Biochemist: The target is an Ig-like domain-containing protein from Protacanthopterygii, possibly just one domain of it: MMRVLYLLLLCETSVQLQCDKTVIQANVGSGFSLLCQYQTNRYLFSKKYWCRGESRSTCVILMDSDHLTNRELRHRSQIIDAQRRGLFIIMTDLKLEDTGVYWVGIDKIHADIMTSINLIVTFVAVSKPMVWPLSSMGDTCWGQPVTVHCASAKGTSVQYTWYQSTQPQDIQFQSSADLHLHCGIVEEDSQYYCSASNDVSSQHSGMVSVQVLKPSEEDCIYRFAMEGKC

The starting binder is a nanobody: EVQLAESGGGLVEPGGSLRLSCAASGRTSNILFMGWGRQAPGKQRELVATIGIGDSIYYVDSVKGRFTISRDNAKNTVYLQMNSLKPEDTAVYYCNAVVPINGNFAKRSWGQGTQVTVSS

Modelled complex:
């Protein structure tokens, strides 16, 4: 009796609106896509909305399926009613202040159908950036012109700058995740490192040493060393 | 070794969308980054988007605002949502994984590629 009633209660919880997440964790500057399913045979033409508030009664509508209602989020959010394929809520370029309680709702004459979503947006410090060549995967020591890519595995909104190591002060060489070592760019033996930074942190990569074996604008040869390699 | 399996390529009209998927298998515990590169006919392969294990994300400028990289850690899978596609996006798209050689340097492995064609 009790076990059958318990199973019947679980089966009778016919979900009229169910989303694939109830908690969304995301980093500053990233985004999310939330997919919700609803009973299309009942609510195909009902207005759907995305609102923010601690409770159902305090929820302020940000977006709905008919037209935009919040000017501040117009460029960063989208609601797409794809019917049988589901209801998509998309936000991009997330900010710390976006952290809070949200609701996906379906407008009804009586009580709206609503389900809550907890959005948590965090700022993350950079990790020590790693470097690797893009064009010559088999031989990192010798070569034709290569591009060396720099990336931090952790960090929100990371910016990258390559520096040439010099005395008395290092020189900003390229403001990019990529160090472009094309023929004609490097005329003398030199050393470079990548700085990864965001608003809360900064770290730099290991040293990339470049030896100019054959200077040329078209047929140069660089010898390429990274600490512990070659 | 890491094996990479791409899917989701195809033919689409300008302004359309595609979602690419890449599943990693084998020795996946050492992967620091996964991402996508592309190679158009007669051009060099370029990096398109990269995501680190700590969710640090990189996009090449030509796709910012149109493409979104994401991953599912439980499935060792990365996705590239490509929106507002242009004829210039036509290329073979390659999944890649980046593993450390040591504490400062890494190397990259590529998948077999999936064709994306954007034509009217």
């Amino acid at each position: 009796m009790m076990r059958v009633l318990y199973l019947l209660l679980l089966c009778e919880t016919s979900v009229q609106l169910q989303c694939d997440k109830t908690v969304i964790q995301a980093n500053v500057g990233s985004g999310f896509s939330l997919l919700c399913q609803y009973q299309t045979n009942r609510y195909l033409f009902s207005k759907k909305y995305w609102c923010r508030g601690e409770s159902r009664s305090t929820c302020v509508i940000l977006m709905d399926s008919d037209h935009l209602t919040n000017r501040e989020l117009r460029h960063r959010s989208q609601i797409i009613d794809a019917q049988r394929r589901g209801l998509f809520i998309i936000m991009t370029d997330l900010k710390l202040e976006d952290t809070g309680v949200y609701w996906v709702g379906i407008d009804k004459i009586h009580a709206d159908i609503m389900t809550s979503i907890n959005l948590i947006v965090t700022f993350v410090a950079v990790s020590k950036p790693m470097v690797w060549p893009l064009s010559s995967m088999g031989d990192t020591c010798w070569g034709q012109p290569v591009t060396v890519h720099c990336a931090s595995a952790k960090g929100t909104s990371v910016q990258y700058t390559w520096y040439q190591s010099t005395q008395p002060q290092d020189i900003q060489f390229q403001s990019s995740a990529d160090l472009h070592l094309h023929c004609g760019i490097v005329e003398e033996d030199s050393q470079y490192y990548c700085s990864a930074s965001n608003d809360v942190s900064s770290q730099h990569s290991g040293m990339v040493s470049v030896q100019v074996l054959k200077p040329s604008e078209e047929d140069c040869i660089y010898r390429f060393a990274m600490e512990g390699k070659c | 070794e890491v094996q990479l399996a791409e899917s989701g390529g195809g033919l689409v009209e300008p302004g359309g969308s595609l979602r690419l998927s890449c599943a990693a298998s084998g020795r996946t515990s050492n992967i620091l980054f996964m991402g996508w590169g592309r190679q158009a006919p007669g051009k060099q392969r370029e990096l398109v988007a990269t995501i680190g294990i700590g969710d640090s994300i990189y996009y090449v400028d030509s796709v910012k605002g149109r493409f979104t990289i994401s991953r599912d850690n439980a499935k060792n899978t990365v996705y590239l949502q490509m929106n507002s596609l242009k004829p210039e996006d036509t290329a073979v798209y390659y999944c890649n994984a980046v593993v450390p050689i040591n504490g400062n340097f890494a190397k990259r492995s590529w998948g077999q590629g999936t064709q994306v064609t954007v034509s009217s």

Where do they meet?

Structural biologist: All structures and outcomes here are computed, not measured. Numbering runs sequentially along each chain, without an antibody scheme. The binder's CDR3 follows the target strand from Met130 to Trp132 and reaches Glu227. CDR1 also rests on Met130 and Trp132, while CDR2 meets His149 and the loop around Ala153.

Biochemist: How does the trial of G54S with F105Y fare?

Structural biologist: It ranks lower than the starting design, which remains the baseline. Binder Gly54 makes a backbone hydrogen bond with target Ala153, and Phe105 in CDR3 lies against target Val131, Met226 and Glu227. Both mutations add a hydroxyl, but the variant has no reliable placement, so I cannot blame either.

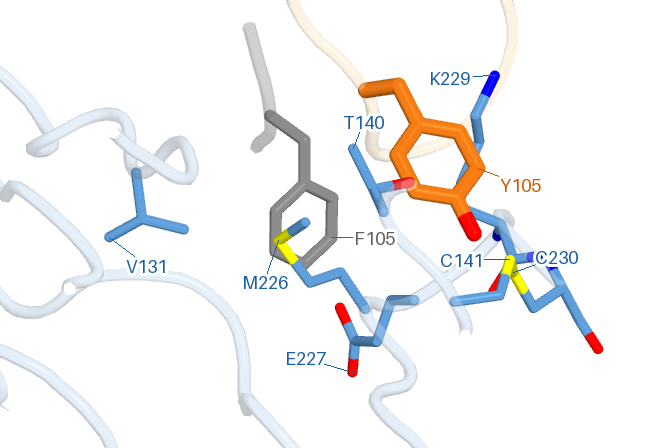
F105Y overlaid on the baseline pose, with the old side chain gray, the new one orange and target residues, including Val131, Met226 and Glu227, blue. These views use one predicted model apiece and draw its polar contacts as dashes; the description keeps to bonds found in a majority of the models.

Biochemist: What about S56V and Y58A in CDR2?

Structural biologist: The pair is expected to reduce affinity. Binder Ser56 hydrogen-bonds to the backbone of target Ser152 and Ala153, while Tyr58 rests against target His149 and Ala177. The new pose is uncertain, but losing either the serine hydroxyl or the aromatic ring could matter.

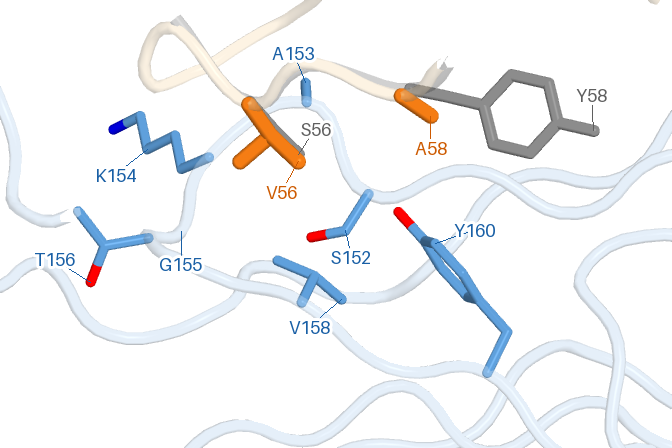
S56V and Y58A overlaid on the baseline pose, near target Ser152, Ala153 and Lys154.

Biochemist: And F33Y with P100N?

Structural biologist: That variant underperforms in silico. Phe33 in CDR1 nestles among target Met130, Trp132, Ala151, Ser152 and Ala153, whereas Pro100 in CDR3 only grazes Met130. A hydroxyl may suit that largely nonpolar patch poorly, or removing proline may loosen the loop. No dependable pose settles it.

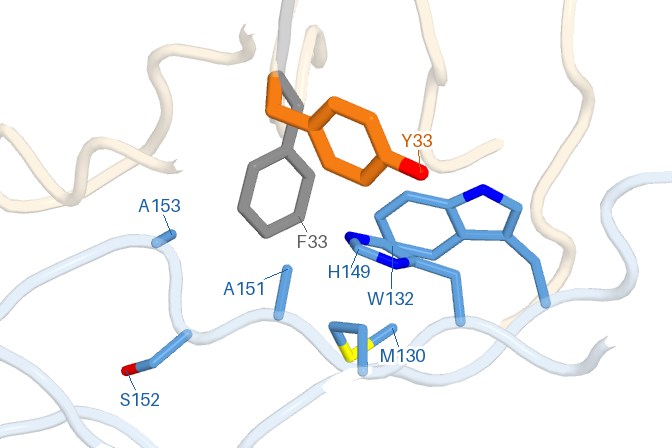
F33Y superimposed on the baseline pose, with target Met130, Trp132 and Ala151.

Biochemist: What happens with F33V and R108W?

Structural biologist: The nanobody is predicted to bind more weakly. Arg108 in CDR3 contacts target Trp132 and Leu134, hydrogen-bonding to the latter's backbone. Tryptophan might be too bulky there, or valine too small to replace the binder's Phe33 ring, but the new contacts are unresolved.

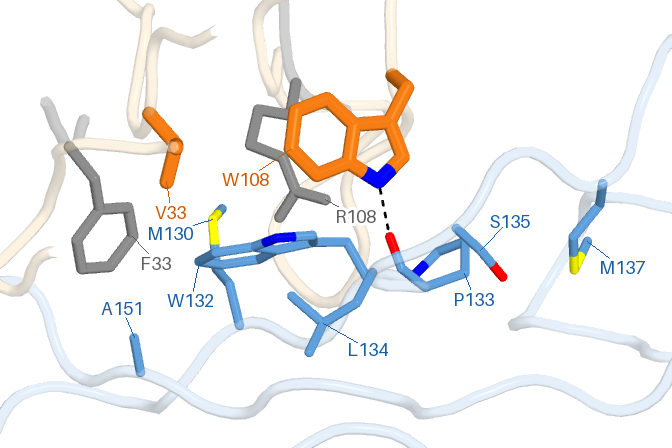
R108W and F33V with target Met130, Trp132 and Leu134.

Biochemist: How about L32F with N102S?

Structural biologist: It ranks lower. Leu32 in CDR1 leans on target Met130, and Asn102 in CDR3 hydrogen-bonds to the backbone of target Glu227. Phenylalanine could crowd the methionine and serine could fall short of that bond, though without a trustworthy pose both are guesses.

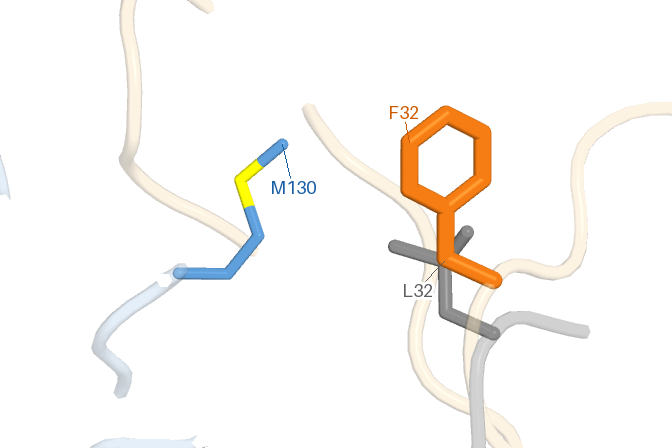
L32F beside target Met130.

Biochemist: What do S56N and F105L do?

Structural biologist: The modelled interface deteriorates, leaving no settled pose. Asparagine is larger than the serine that fits against target Ala153 and Lys154, and leucine lacks the flat ring that meets target Val131 and Met226. Either could be responsible.

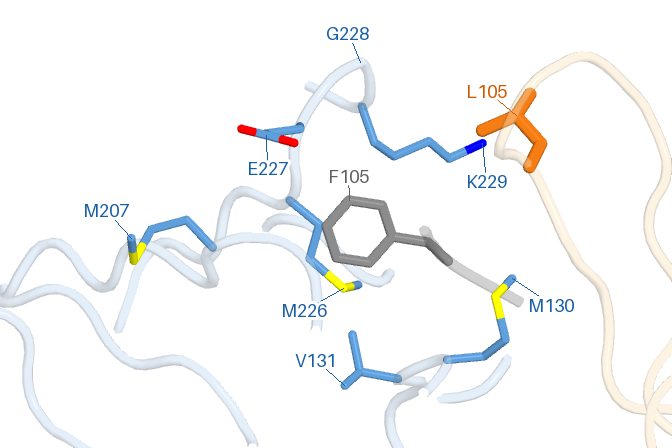
F105L overlaid on the baseline pose, near target Val131, Met226 and Glu227.

Biochemist: And Y58W together with F105Y?

Structural biologist: This combination underperforms in silico. Both binder positions stay aromatic, but tryptophan may fit against target His149 and Ala177 less well than tyrosine. The variant cannot be placed reliably, and neither mutation is isolated.

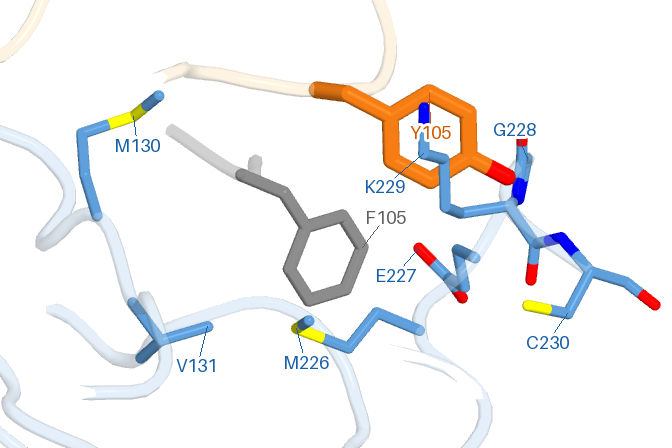
F105Y superimposed on the baseline pose, with target Met130, Val131 and Met226.

Biochemist: What comes of I101P and G103R in CDR3?

Structural biologist: They are expected to reduce affinity. Binder Ile101 only brushes target Lys229, as Gly103 does target Lys128 and Met130. Those contacts explain little, and the new pose is uncertain. Proline might distort the loop, or the lysines might repel arginine.

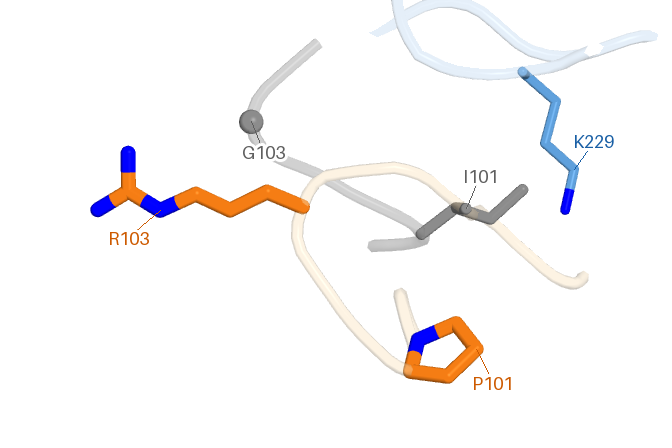
G103R and I101P overlaid on the baseline pose, near target Lys229.

Biochemist: And F33R with N104A?

Structural biologist: That variant is predicted to bind more weakly, so the baseline is still the starting design. Asn104 in CDR3 makes a backbone hydrogen bond with target Val131, touches Gly206 and hydrogen-bonds to Glu227. Alanine removes its polar side chain, while arginine at binder position 33 would bring a charge to the largely nonpolar patch around target Met130 and Trp132. Either could be costly, but there is no reliable pose to tell them apart.

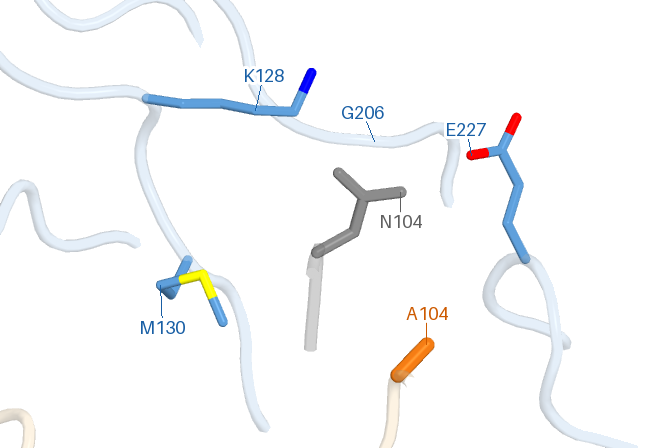
N104A superimposed on the baseline pose, with target Lys128, Met130, Gly206 and Glu227.

Biochemist: How about G103E with F105Y?

Structural biologist: The modelled interface improves, and both mutations enter the baseline. Binder Tyr105 keeps the ring's contacts with target Val131, Met226 and Glu227, adds Gly206, and hydrogen-bonds to the backbone of Met207. Binder Glu103 still only skims target Lys128 and Met130, though its negative charge may complement the lysine. The pair shares the credit, but the result suggests that G54S and Y58W were the liabilities in the earlier F105Y trials.

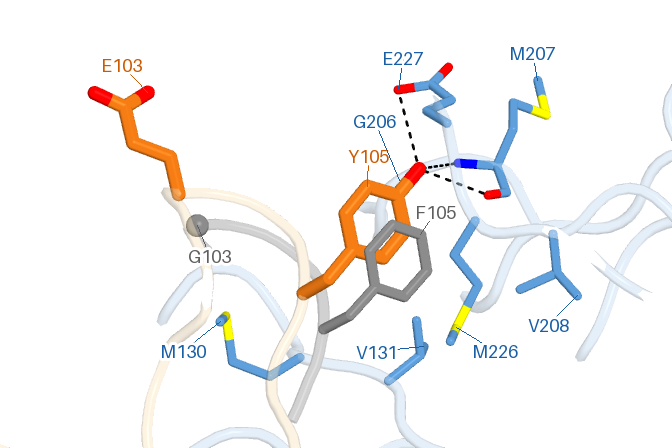
F105Y and G103E with target Val131, Gly206, Met207, Met226 and Glu227.

Biochemist: What do N104D and A106G do?

Structural biologist: This variant is predicted to bind more tightly and becomes the baseline. Just before the change, binder Asn104 hydrogen-bonds to target Lys128 and touches Gly206. Asp104 keeps the Gly206 contact, forms a salt bridge with Lys128 and makes a backbone hydrogen bond with target Val131. Binder Gly106 loses alanine's contact with target Met130 but retains its backbone bond to Val131, and binder Tyr105 gains a hydrogen bond to the backbone of target Glu227. These gains plausibly outweigh placing Asp104 near the like charge of Glu227.

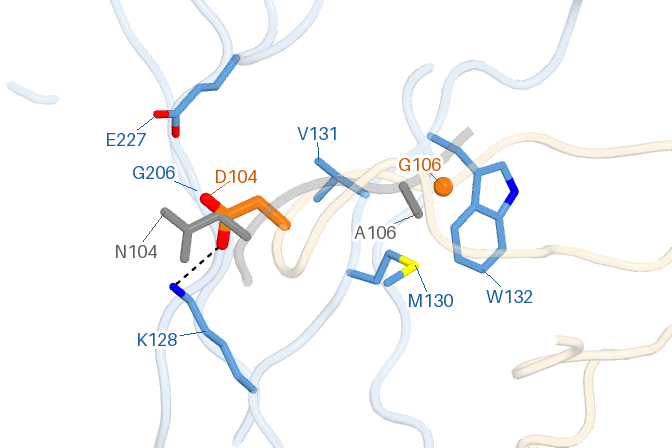
N104D and A106G with target Lys128, Val131, Gly206 and Glu227.

Biochemist: And S56N alone?

Structural biologist: It ranks far lower and is dropped. Binder Ser56 tucks against target Ala153 and Lys154 while bonding to the backbone of Ser152 and Ala153. Asparagine yields no credible pose, which suggests that polarity is not enough and this loop suits a short hydroxyl side chain. That also fits the trial containing S56V.

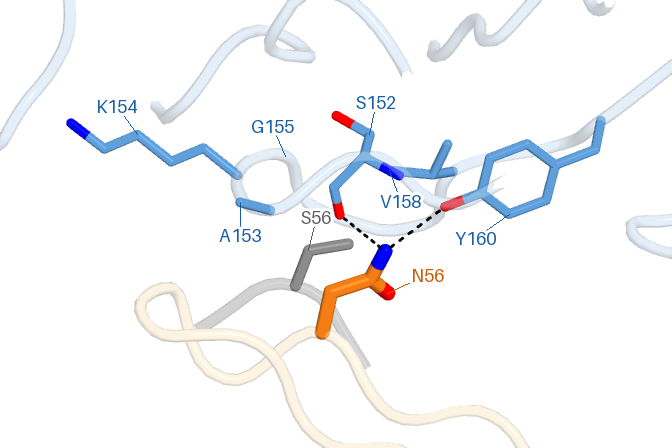
S56N beside target Ser152, Ala153, Lys154 and Gly155.

Biochemist: What does Y58G do?

Structural biologist: It is expected to reduce affinity greatly, so the baseline stands. The tyrosine covers target His149 and Ala177, whereas glycine makes no lasting contact with the target. Alongside the alanine and tryptophan pairs, this suggests a preference for a ring of about tyrosine's size.

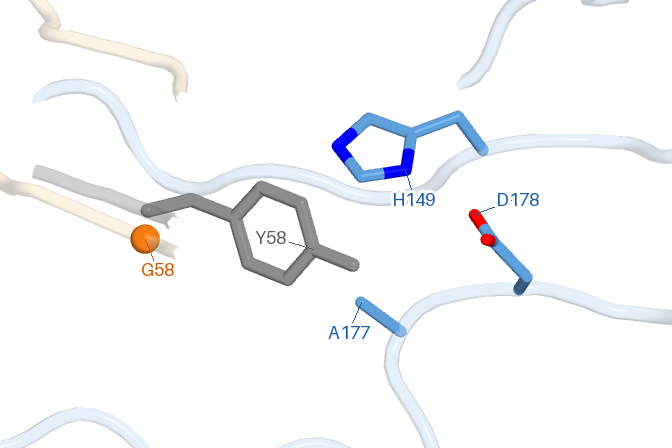
Y58G with target His149, Ala177 and Asp178.

Biochemist: And R108I?

Structural biologist: It outperforms the baseline in silico and is kept. Binder Arg108 lies against target Trp132 and Leu134 and, in this baseline, hydrogen-bonds to the backbone of Pro133 and Leu134. Isoleucine gives up those bonds but preserves the packing. A compact, uncharged side chain probably suits this hydrophobic patch, while the earlier tryptophan cannot be judged apart from F33V.

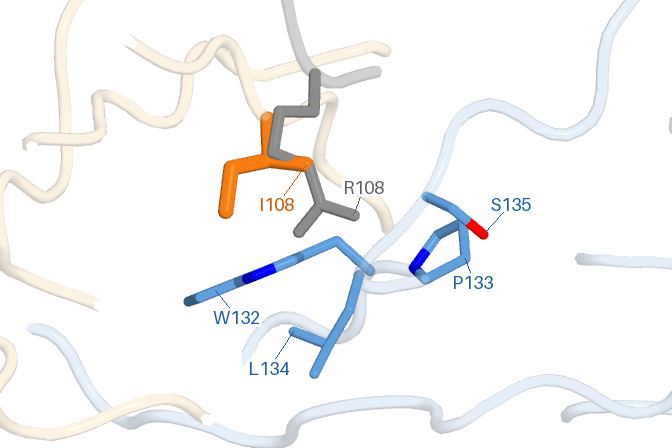
R108I beside target Trp132, Pro133 and Leu134.

Biochemist: Which design is best overall?

Structural biologist: The one carrying G103E, N104D, F105Y, A106G and R108I, all in CDR3. It ranks far higher than the start, with a confidently predicted interface: EVQLAESGGGLVEPGGSLRLSCAASGRTSNILFMGWGRQAPGKQRELVATIGIGDSIYYVDSVKGRFTISRDNAKNTVYLQMNSLKPEDTAVYYCNAVVPINEDYGKISWGQGTQVTVSS

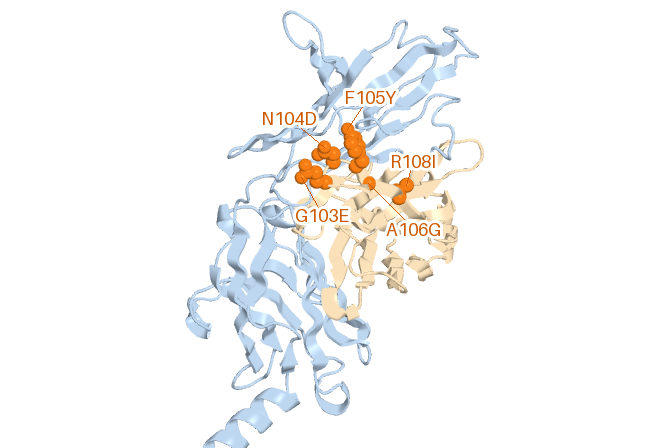
The whole final complex, with the target pale blue, the binder pale orange and side chains that differ from the start as orange spheres.

Biochemist: So what does this target want from a binder?

Structural biologist: The predictions favor a CDR3 whose backbone pairs with target Val131, with aspartate at binder position 104 facing target Lys128, tyrosine at 105 reaching the target's Met207 backbone, and a compact hydrophobe at 108 against target Trp132 and Leu134. Binder Glu103 and Gly106 fit this arrangement, though among the retained mutations only R108I is assessed alone.

They also favor keeping binder Phe33 on the target's Met130 and Trp132 patch, the small Ser56 against its Ala153 loop, and the Tyr58 ring over its His149. The clearest things to avoid are asparagine at 56 and stripping the ring from 58. Paired trials argue more tentatively against replacing Phe33 or Gly54, or enlarging Tyr58.